# Reading an archaeal DUF835 surface through a series of nanobody variants

R136 is the residue to find first on this target. It is a positively charged arginine with acidic D134 just before it and small, nonpolar A137 right after it. The neighbouring loop carries F138 and S139, with E142 a little further along. Facing them is a helix that runs through E100, Y101, M103, A104, Q105, F108 and T109. A binder here has to deal with charge, grease and small side chains within one footprint.

The target is a DUF835 domain-containing protein from Archaea, and the binder is a nanobody. Every structure described here, and every effect on binding, comes from a prediction model and not from a laboratory measurement, so whether any of these designs really binds is unknown.

Target sequence: MMQVILRQGNLYMLQGRDPSKLFNLCNNTKNQGGKILCITRIHPNQLKEEYGIPQDQTIWISQTVGSRNINPQNMGILTETVVRFLSTNVKSIVFLEGLEYLMAQNDFTKILKFINHVYEAVAINKSIMVFSMDPRAFSAREIAFLEKCAVAIDENDEVIIRMSD

Starting nanobody: EVQLQASGGGFVQPGGSLRLSCAASGATSNFVLMGWFRQAPGKEREFVSAIFPFLDNSHYYADSVKGRFTISRDNSKNTVYLQMNSLRAEDTATYYCAWRSKDNSDGGYDYWGQGTQVTVSS

Folding the sequences together gives this model.
């Protein structure tokens, strides 16, 4: 187990088999006064009940129509939502669960465009984004492409988020 | 050289059932994702279902088919199935299987079958 410090301006991928680490990190950040957005396949009611994450800070990846829902086949709206949140909320943190689900439905080129846009957005806005992923769902080449933009962290590492000022 | 053959399509009345198969031939490879897509005339290809063999056969469905369709694979690892129950007219389409290899150099699905026609009408 290693201690890993996440810093502003960077995109991270949390590698592991269980996304609960991401949600626990999200809740801990919220409890320390951080502005967060959590984007996930898990229904907002369940996320609030199991992890304490407020529904008004959650976006549900679902084909169900709703003001805080994003269709998994619409990577453009997902990108716009994340970039707008980062640009309007200084020193904010975005958490994404369900990259595998998005990749099953979208061309990998669209996934890479999304990753490149958020990589630029976190750098410009001095923010942090963390997405969870299970490396068993990806080819070695796909992981190599993601690593060009995102720093890998292991689910067993102790993660500390550091925001200056 | 891996080639995918989708089969099992046909004509069926609403409420009926069909089972699609996608069999791989050629050199054996490790595949990280196996999926089904469909395309009706004049529409874009849409996701139907996918299975991740290395995530303990974790699987996903499009909302439009959830509860009616079941994806599975043979323990021999060269065949994926789509069991389609309670079929509706809107399920009419050409169904394609697609597989993503572990050695994929470009990302995404790198093998596609020719497709099999499913027609649901009374």

Residues are numbered sequentially along each chain, so nanobody numbers don't follow antibody conventions. In the starting design, CDR1 places V32 against the target's F138 and L33 against A104. CDR2 brings F52 to E100, A104 and A137, while F54 and L55 sit around R136. In CDR3, R100 pairs with E142, and Y109 hydrogen-bonds to the backbone of A104. Each variant below is built on the working design, meaning the best one so far.

## 1. S105G and G107D

Both changes are in the nanobody's CDR3: S105→G and G107→D. The variant underperforms the starting design in silico, so the starting design stays the working design. Before the changes, the backbone of S105 hydrogen-bonds to the target's R141, and G107 lies only lightly against F108 and E142. Afterwards the model finds no reliable placement, so the new contacts can't be read. One possible reason is that D107 adds negative charge near the target's own acidic E142. The two changes come together, so neither can be blamed alone.

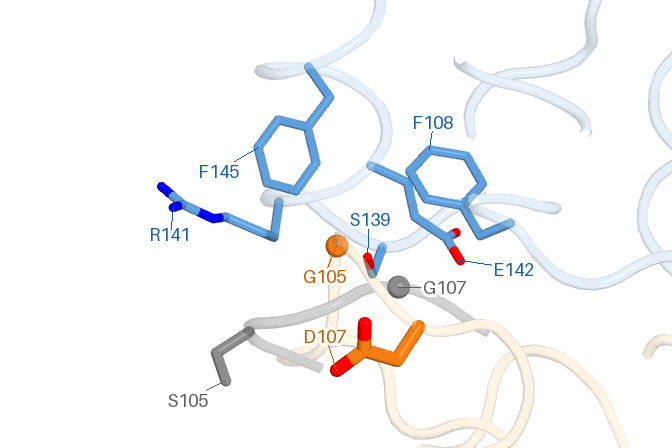
Close-up of S105G and G107D laid onto the earlier design's pose, with the old side chains gray, the new ones orange and the target's F108, S139, R141, E142 and F145 blue. Only one of the repeated predictions is pictured each time, with dashes for its possible hydrogen bonds; only those that persist from model to model count as bonds in the text.

## 2. F52I and S101T

This variant combines F52→I in CDR2 with S101→T in CDR3. Predicted binding is reduced, and the working design is unchanged. F52 starts out packed against the target's E100, A104 and A137, whereas S101 only grazes S139. The model gives no dependable position for either replacement. Isoleucine is smaller than phenylalanine and has no aromatic ring, so it probably covers that three-residue patch less well, though the contribution of S101→T is not separated out.

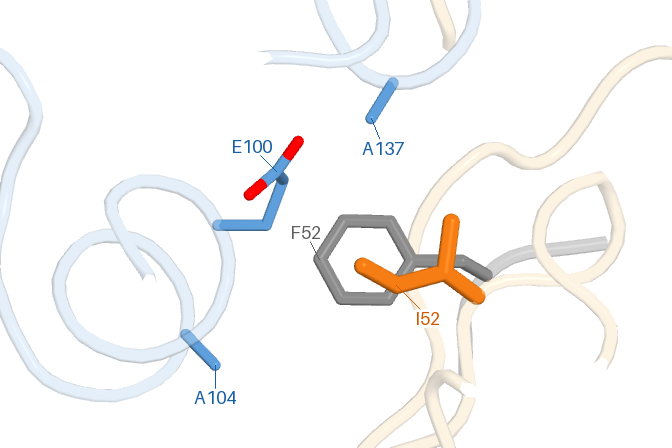
Close-up of F52I, with the target's E100, A104 and A137.

## 3. V32Y and F54L

Here V32→Y in CDR1 is paired with F54→L in CDR2. The pair outperforms the starting design in silico and becomes the new working design. V32 had packed on the target's F138; Y32 instead packs on A137 and hydrogen-bonds to E142. At position 54, the backbone hydrogen bond to R136 and the packing on it give way to a light touch. Nearby, the nanobody's D56 gains a salt bridge with R136, while F52 lets go of A104 and R100 loses its hydrogen bond to the backbone of M103. Tyrosine's polar hydroxyl, which valine lacks, is a likely source of the gain, but the two changes are not tested apart.

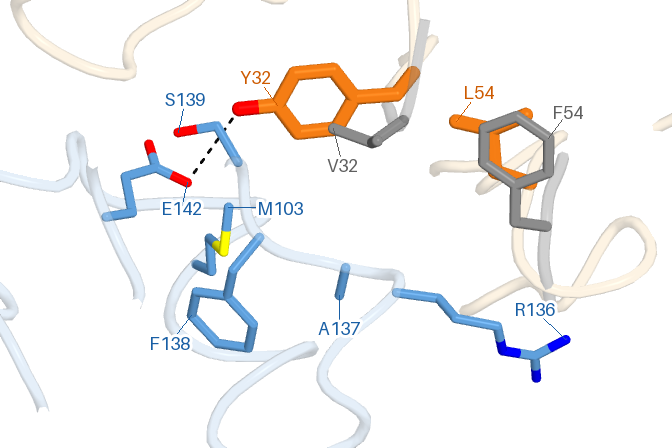
Close-up of V32Y and F54L, with the target's M103, R136, A137, F138, S139 and E142.

## 4. L33E and R100Y

L33→E in CDR1 joins R100→Y in CDR3. Predicted binding is strongly reduced, and the variant is dropped. In the working design, L33 packs on the target's A104, while R100 packs on M103 and forms a salt bridge with E142. The model can't place the changed side chains with any confidence. Tyrosine carries no positive charge, so the salt bridge to E142 cannot survive, which may explain part of the drop. Glutamate in place of a greasy leucine could matter too, and the pair doesn't say how much.

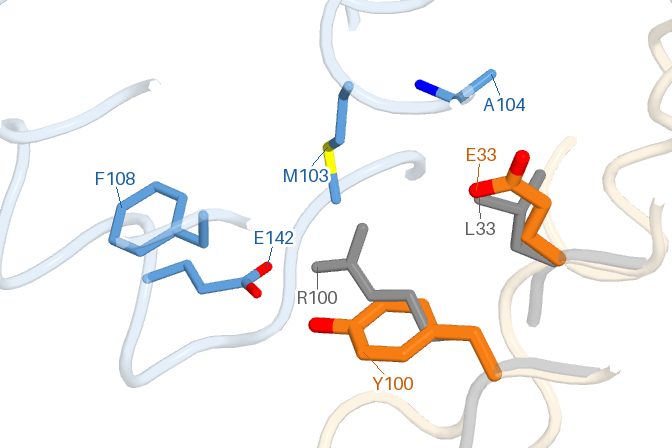
Close-up of R100Y and L33E laid onto the earlier design's pose, with the target's M103, A104, F108 and E142.

## 5. F52E and D56L

Both changes fall in CDR2: F52→E and D56→L. This variant underperforms by a wide margin in silico, leaving the working design as it was. F52 had packed on the target's E100 and A137, and D56 had held a salt bridge with R136. Where the new side chains would sit is unclear. Glutamate at 52 would put a negative charge beside E100, which is already negative, and that is a plausible cause. Losing D56's charge may add to it.

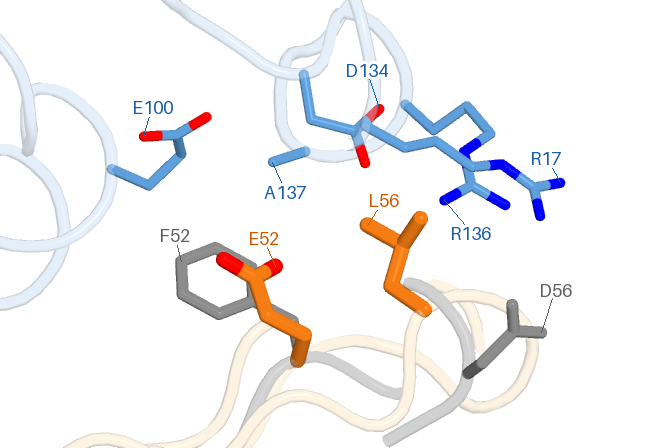
Close-up of F52E and D56L, with the target's R17, E100, D134, R136 and A137.

## 6. L55M

A single change in CDR2, L55→M, is tested alone. Predicted binding is greatly improved, and M55 enters the working design. L55 already packs on the target's D134, R136 and A137; M55 keeps all three and adds E100, across on the helix. The nanobody's R100 also regains its hydrogen bond to the backbone of M103. Methionine's longer side chain probably lets it span both sides of the site. With no other edit present, the gain belongs to this change.

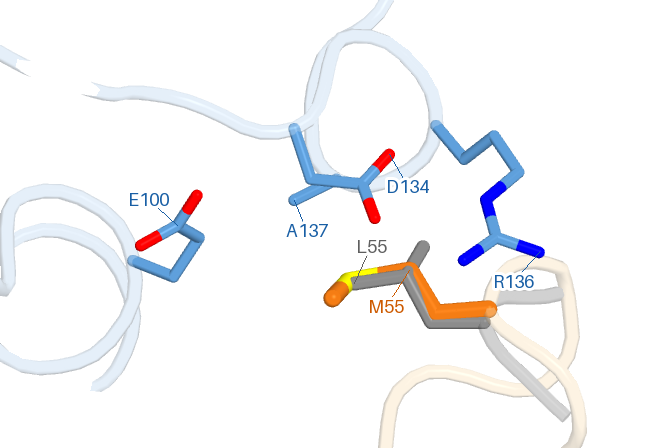
Close-up of L55M, with the target's E100, D134, R136 and A137.

## 7. L54S and S58G

The next variant has two CDR2 changes, L54→S and S58→G. It outperforms the working design in silico and replaces it. L54 only brushed the target's R136, but at S54 the backbone hydrogen-bonds to that arginine. This bond comes from the main chain, not from serine's hydroxyl. Position 58 has no lasting target contact before or after. A small polar residue may simply suit the surroundings of a charged arginine better than leucine does, although S58→G could also contribute.

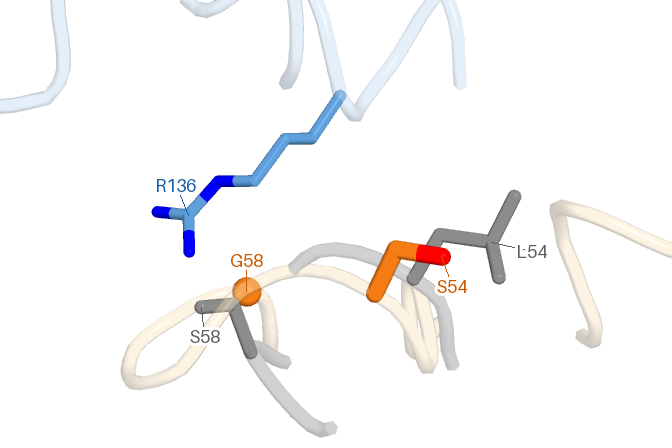
Close-up of L54S and S58G, with the target's R136.

## 8. A50V

A50→V, at the start of CDR2, is a lone change. Predicted binding is reduced, so A50 stays. The contacts seem to point the other way: A50 lies only lightly against the target's A104, while V50 packs on it properly. They don't explain the result. The extra bulk might crowd a tight spot, but that is only a guess.

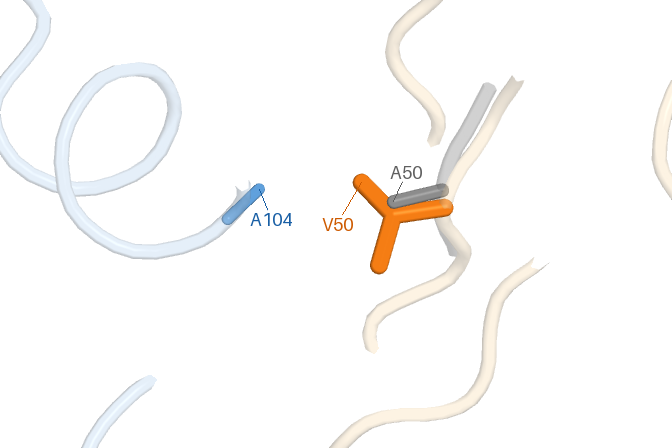
Close-up of A50V, with the target's A104.

## 9. R100Q and Y109F

Two CDR3 residues change, R100→Q and Y109→F. The variant falls far below the working design in silico and is set aside. R100's side chain had been hydrogen-bonding to the backbones of the target's M103 and N106, while Y109 packed on A104 and hydrogen-bonded to its backbone. No trustworthy arrangement emerges for the replacements. Phenylalanine lacks tyrosine's hydroxyl and so cannot make that side-chain hydrogen bond, a likely part of the loss. The share due to R100→Q stays open.

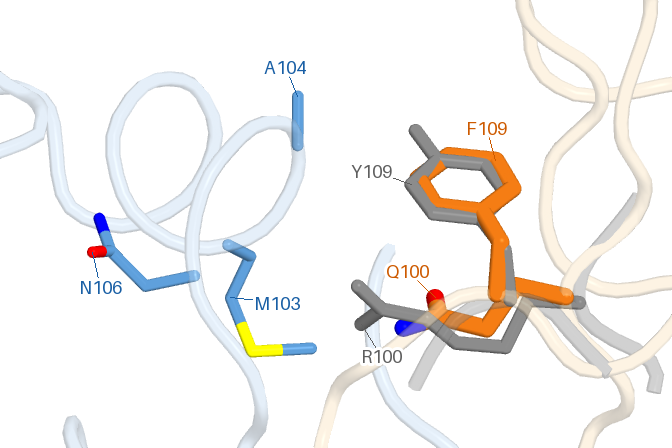
Close-up of R100Q and Y109F laid onto the earlier design's pose, with the target's M103, A104 and N106.

## 10. K102S and N104S

K102→S and N104→S both sit in CDR3. Predicted binding is improved, and both serines are carried forward. Little changes where the edits are made: residue 102 skims the target's S139 before and after, and residue 104 has no steady contact either way. Elsewhere, the nanobody's K66 now lies near the target's R41, and its D106 near D107. Both are pairs of like charges, which would not be expected to help. The contacts leave this improvement unexplained.

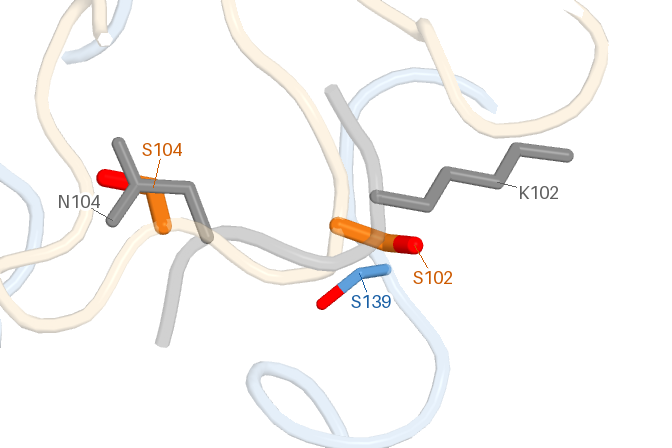
Close-up of K102S and N104S, with the target's S139.

## 11. F52N

F52→N in CDR2 is made alone. Predicted binding is much reduced, and F52 is kept. F52 packs on the target's E100 and A137, but N52 only skims R136 and A137. L33 does gain packing on A104, and D63 a salt bridge with R41. Against that, Y32 loses F138, M55 loses E100, and the backbone of S54 loses its hydrogen bond to R136. Asparagine is small and polar, so it probably can't fill the space an aromatic ring occupies.

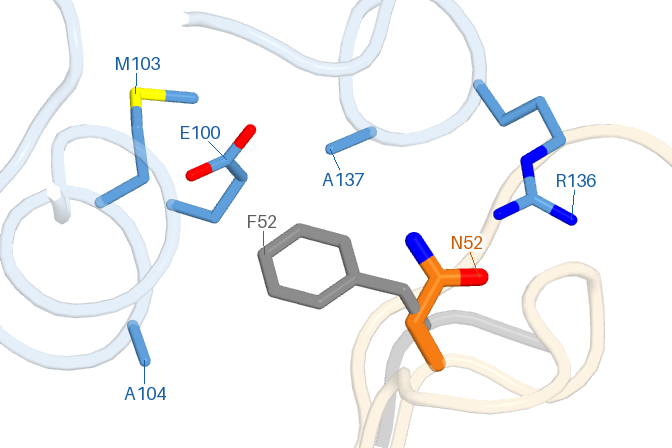
Close-up of F52N, with the target's E100, M103, A104, R136 and A137.

## 12. L33P and S102R

L33→P in CDR1 is combined with S102→R in CDR3. The variant underperforms heavily in silico, so the working design holds. L33 had lightly touched the target's M103 and A104, and S102 had touched S139; neither replacement keeps a steady contact. F52 regains A104, and S54's side chain now hydrogen-bonds to the backbone of R136. The neighbouring Y32, however, loses its packing on A137 and F138 and its hydrogen bond to E142. That loss is the likeliest reason for the drop, though which change causes it is unresolved.

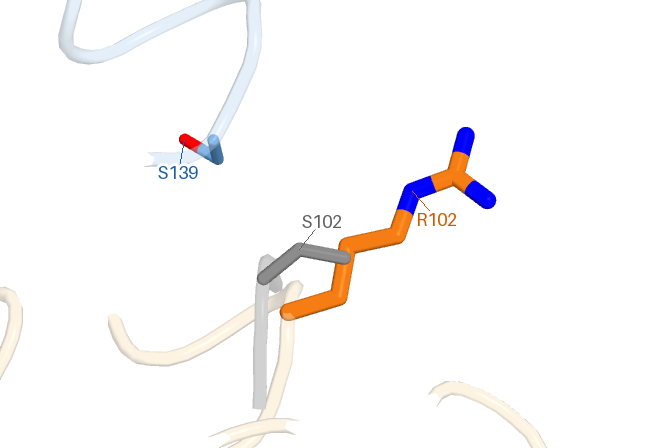
Close-up of S102R, with the target's S139.

## 13. S54F and M55L

This CDR2 pair, S54→F and M55→L, restores the starting residues at both positions. Predicted binding is reduced, and the working design keeps S54 and M55. The backbone hydrogen bond from residue 54 to the target's R136 survives. L55 still packs on D134, R136 and A137 but no longer reaches E100. The shorter side chain at 55 is a reasonable explanation, in line with the single change tested earlier, though F54 may also weigh against the variant.

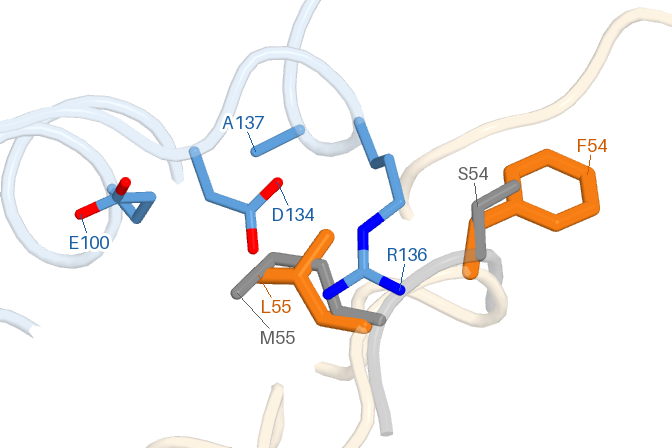
Close-up of M55L and S54F, with the target's E100, D134, R136 and A137.

## 14. N57W and Y109W

Two tryptophans go in together, N57→W in CDR2 and Y109→W in CDR3. Predicted binding drops sharply, and neither is kept. N57 had only a slight contact with the target's R136, while Y109 packed on A104 and hydrogen-bonded to its backbone. The model offers no firm placement for either tryptophan. Tryptophan is larger than both residues it replaces, so poor fit is a plausible cause, at one position or both.

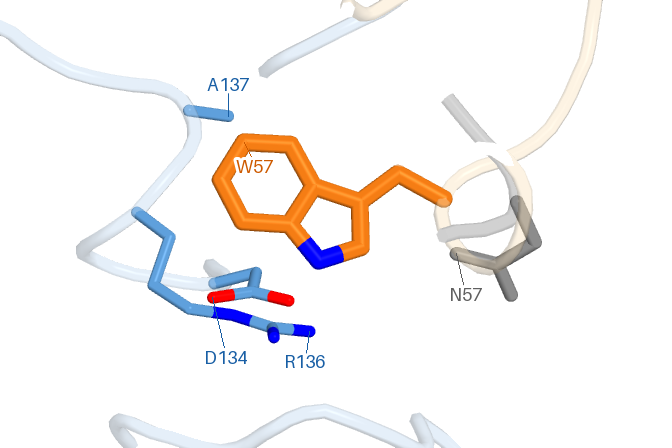
Close-up of N57W, with the target's D134, R136 and A137.

## 15. F52W and N57D

CDR2 changes at two places, F52→W and N57→D. The variant underperforms the working design in silico and is not adopted. On its own, W52 looks well engaged: it packs on the target's E100, M103 and A137 and hydrogen-bonds to the backbone of A137. D57 has no steady contact. R100 gains packing on M103, and the backbone of S104 a hydrogen bond to R141. But Y32 loses A137 and F138, and the backbone of S54 loses R136. The larger ring may be displacing its neighbours, though N57→D could share the blame.

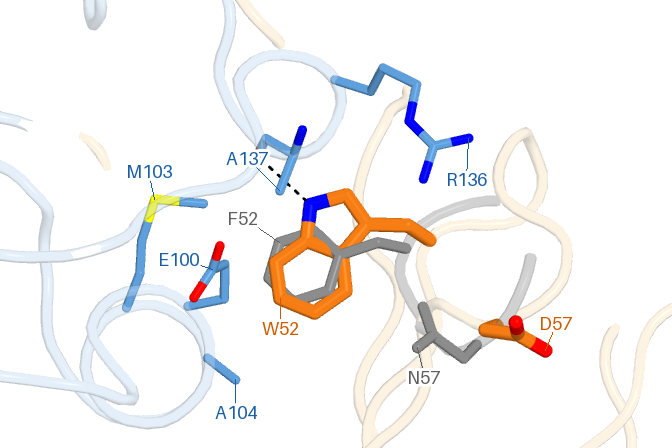
Close-up of F52W and N57D, with the target's E100, M103, A104, R136 and A137.

## 16. Y32W and G107V

Y32→W in CDR1 comes with G107→V in CDR3. Predicted binding is far lower, and the working design stands. Y32 packs on the target's A137, F138, S139 and E142 and hydrogen-bonds to E142. W32 keeps most of that packing but loses S139 and the hydrogen bond. G107 had shared a backbone-to-backbone hydrogen bond with F108, while V107 only brushes the target's D107. R100 also loses its hydrogen bond to the backbone of N106. The missing bond to E142 probably hurts, but the G107 change is an equally open suspect.

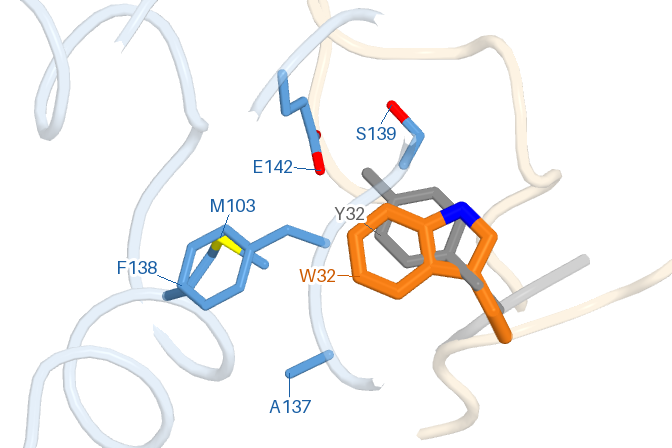
Close-up of Y32W, with the target's M103, A137, F138, S139 and E142.

## 17. F52L

F52→L in CDR2 is a single change. It falls well short of the working design in silico, and F52 remains. L52 still packs on the target's A137 but loses E100. R100 gains packing on M103 and a salt bridge with E142, yet M55 also lets go of E100 and the backbone of S54 loses R136. Leucine is greasy but smaller and not aromatic, so grease alone seems not to be enough here.

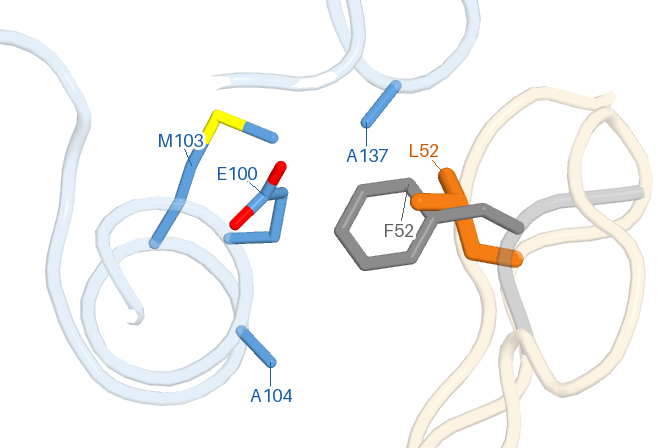
Close-up of F52L, with the target's E100, M103, A104 and A137.

## The design that comes out on top

The overall best is the working design as it stood after K102S and N104S. It differs from the start by V32Y, F54S, L55M, S58G, K102S and N104S. Its predicted binding is far better than the starting design's, and the model is confident about its interface.

Final nanobody: EVQLQASGGGFVQPGGSLRLSCAASGATSNFYLMGWFRQAPGKEREFVSAIFPSMDNGHYYADSVKGRFTISRDNSKNTVYLQMNSLRAEDTATYYCAWRSSDSSDGGYDYWGQGTQVTVSS

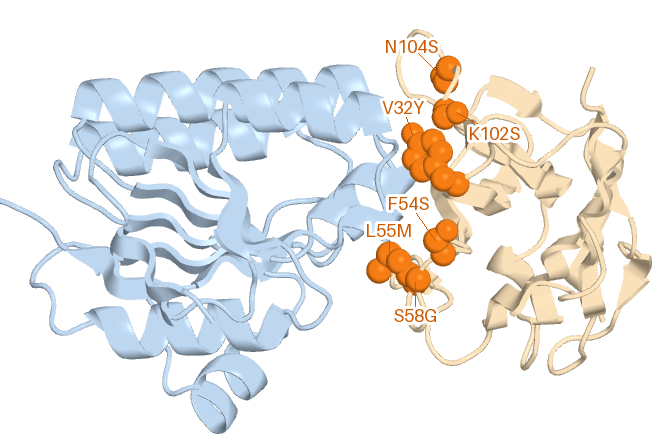
The whole final complex, with the target pale blue, the binder pale orange and the side chains that differ from the start shown as orange spheres.

## What this target wants from a binder

The predictions favor a phenylalanine at position 52, set against the target's E100 and A137. Leucine and asparagine, each tested alone, lose badly. Isoleucine, glutamate and tryptophan also lose, though each came with a second change. The spot seems to want an aromatic ring, but not a larger one. Next to it, position 55 favors a long, flexible, nonpolar side chain: methionine reaches from D134, R136 and A137 across to E100, and leucine falls short of E100.

Position 54, beside R136, appears to prefer something small and polar, with the backbone supplying the hydrogen bond. That lesson rests on paired changes. Position 50 favors staying small, since valine alone lowers predicted binding.

In CDR1, tyrosine at 32 suits the target's A137, F138 and E142 by combining a ring with a hydrogen-bonding group, though it was never tested alone. Leucine at 33 is best left in place, as both glutamate and proline appear only in variants that fail heavily. In CDR3, the predictions favor keeping R100 for the M103 and N106 backbones and Y109 for A104. Every replacement there scores far lower, always alongside another change.

What to avoid, then, is added negative charge near E100 or E142, extra bulk where the fit is already close, and small or polar stand-ins for F52. The serines at 102 and 104 come with a predicted gain that the contacts don't explain, so they are better treated as an observation than as a rule.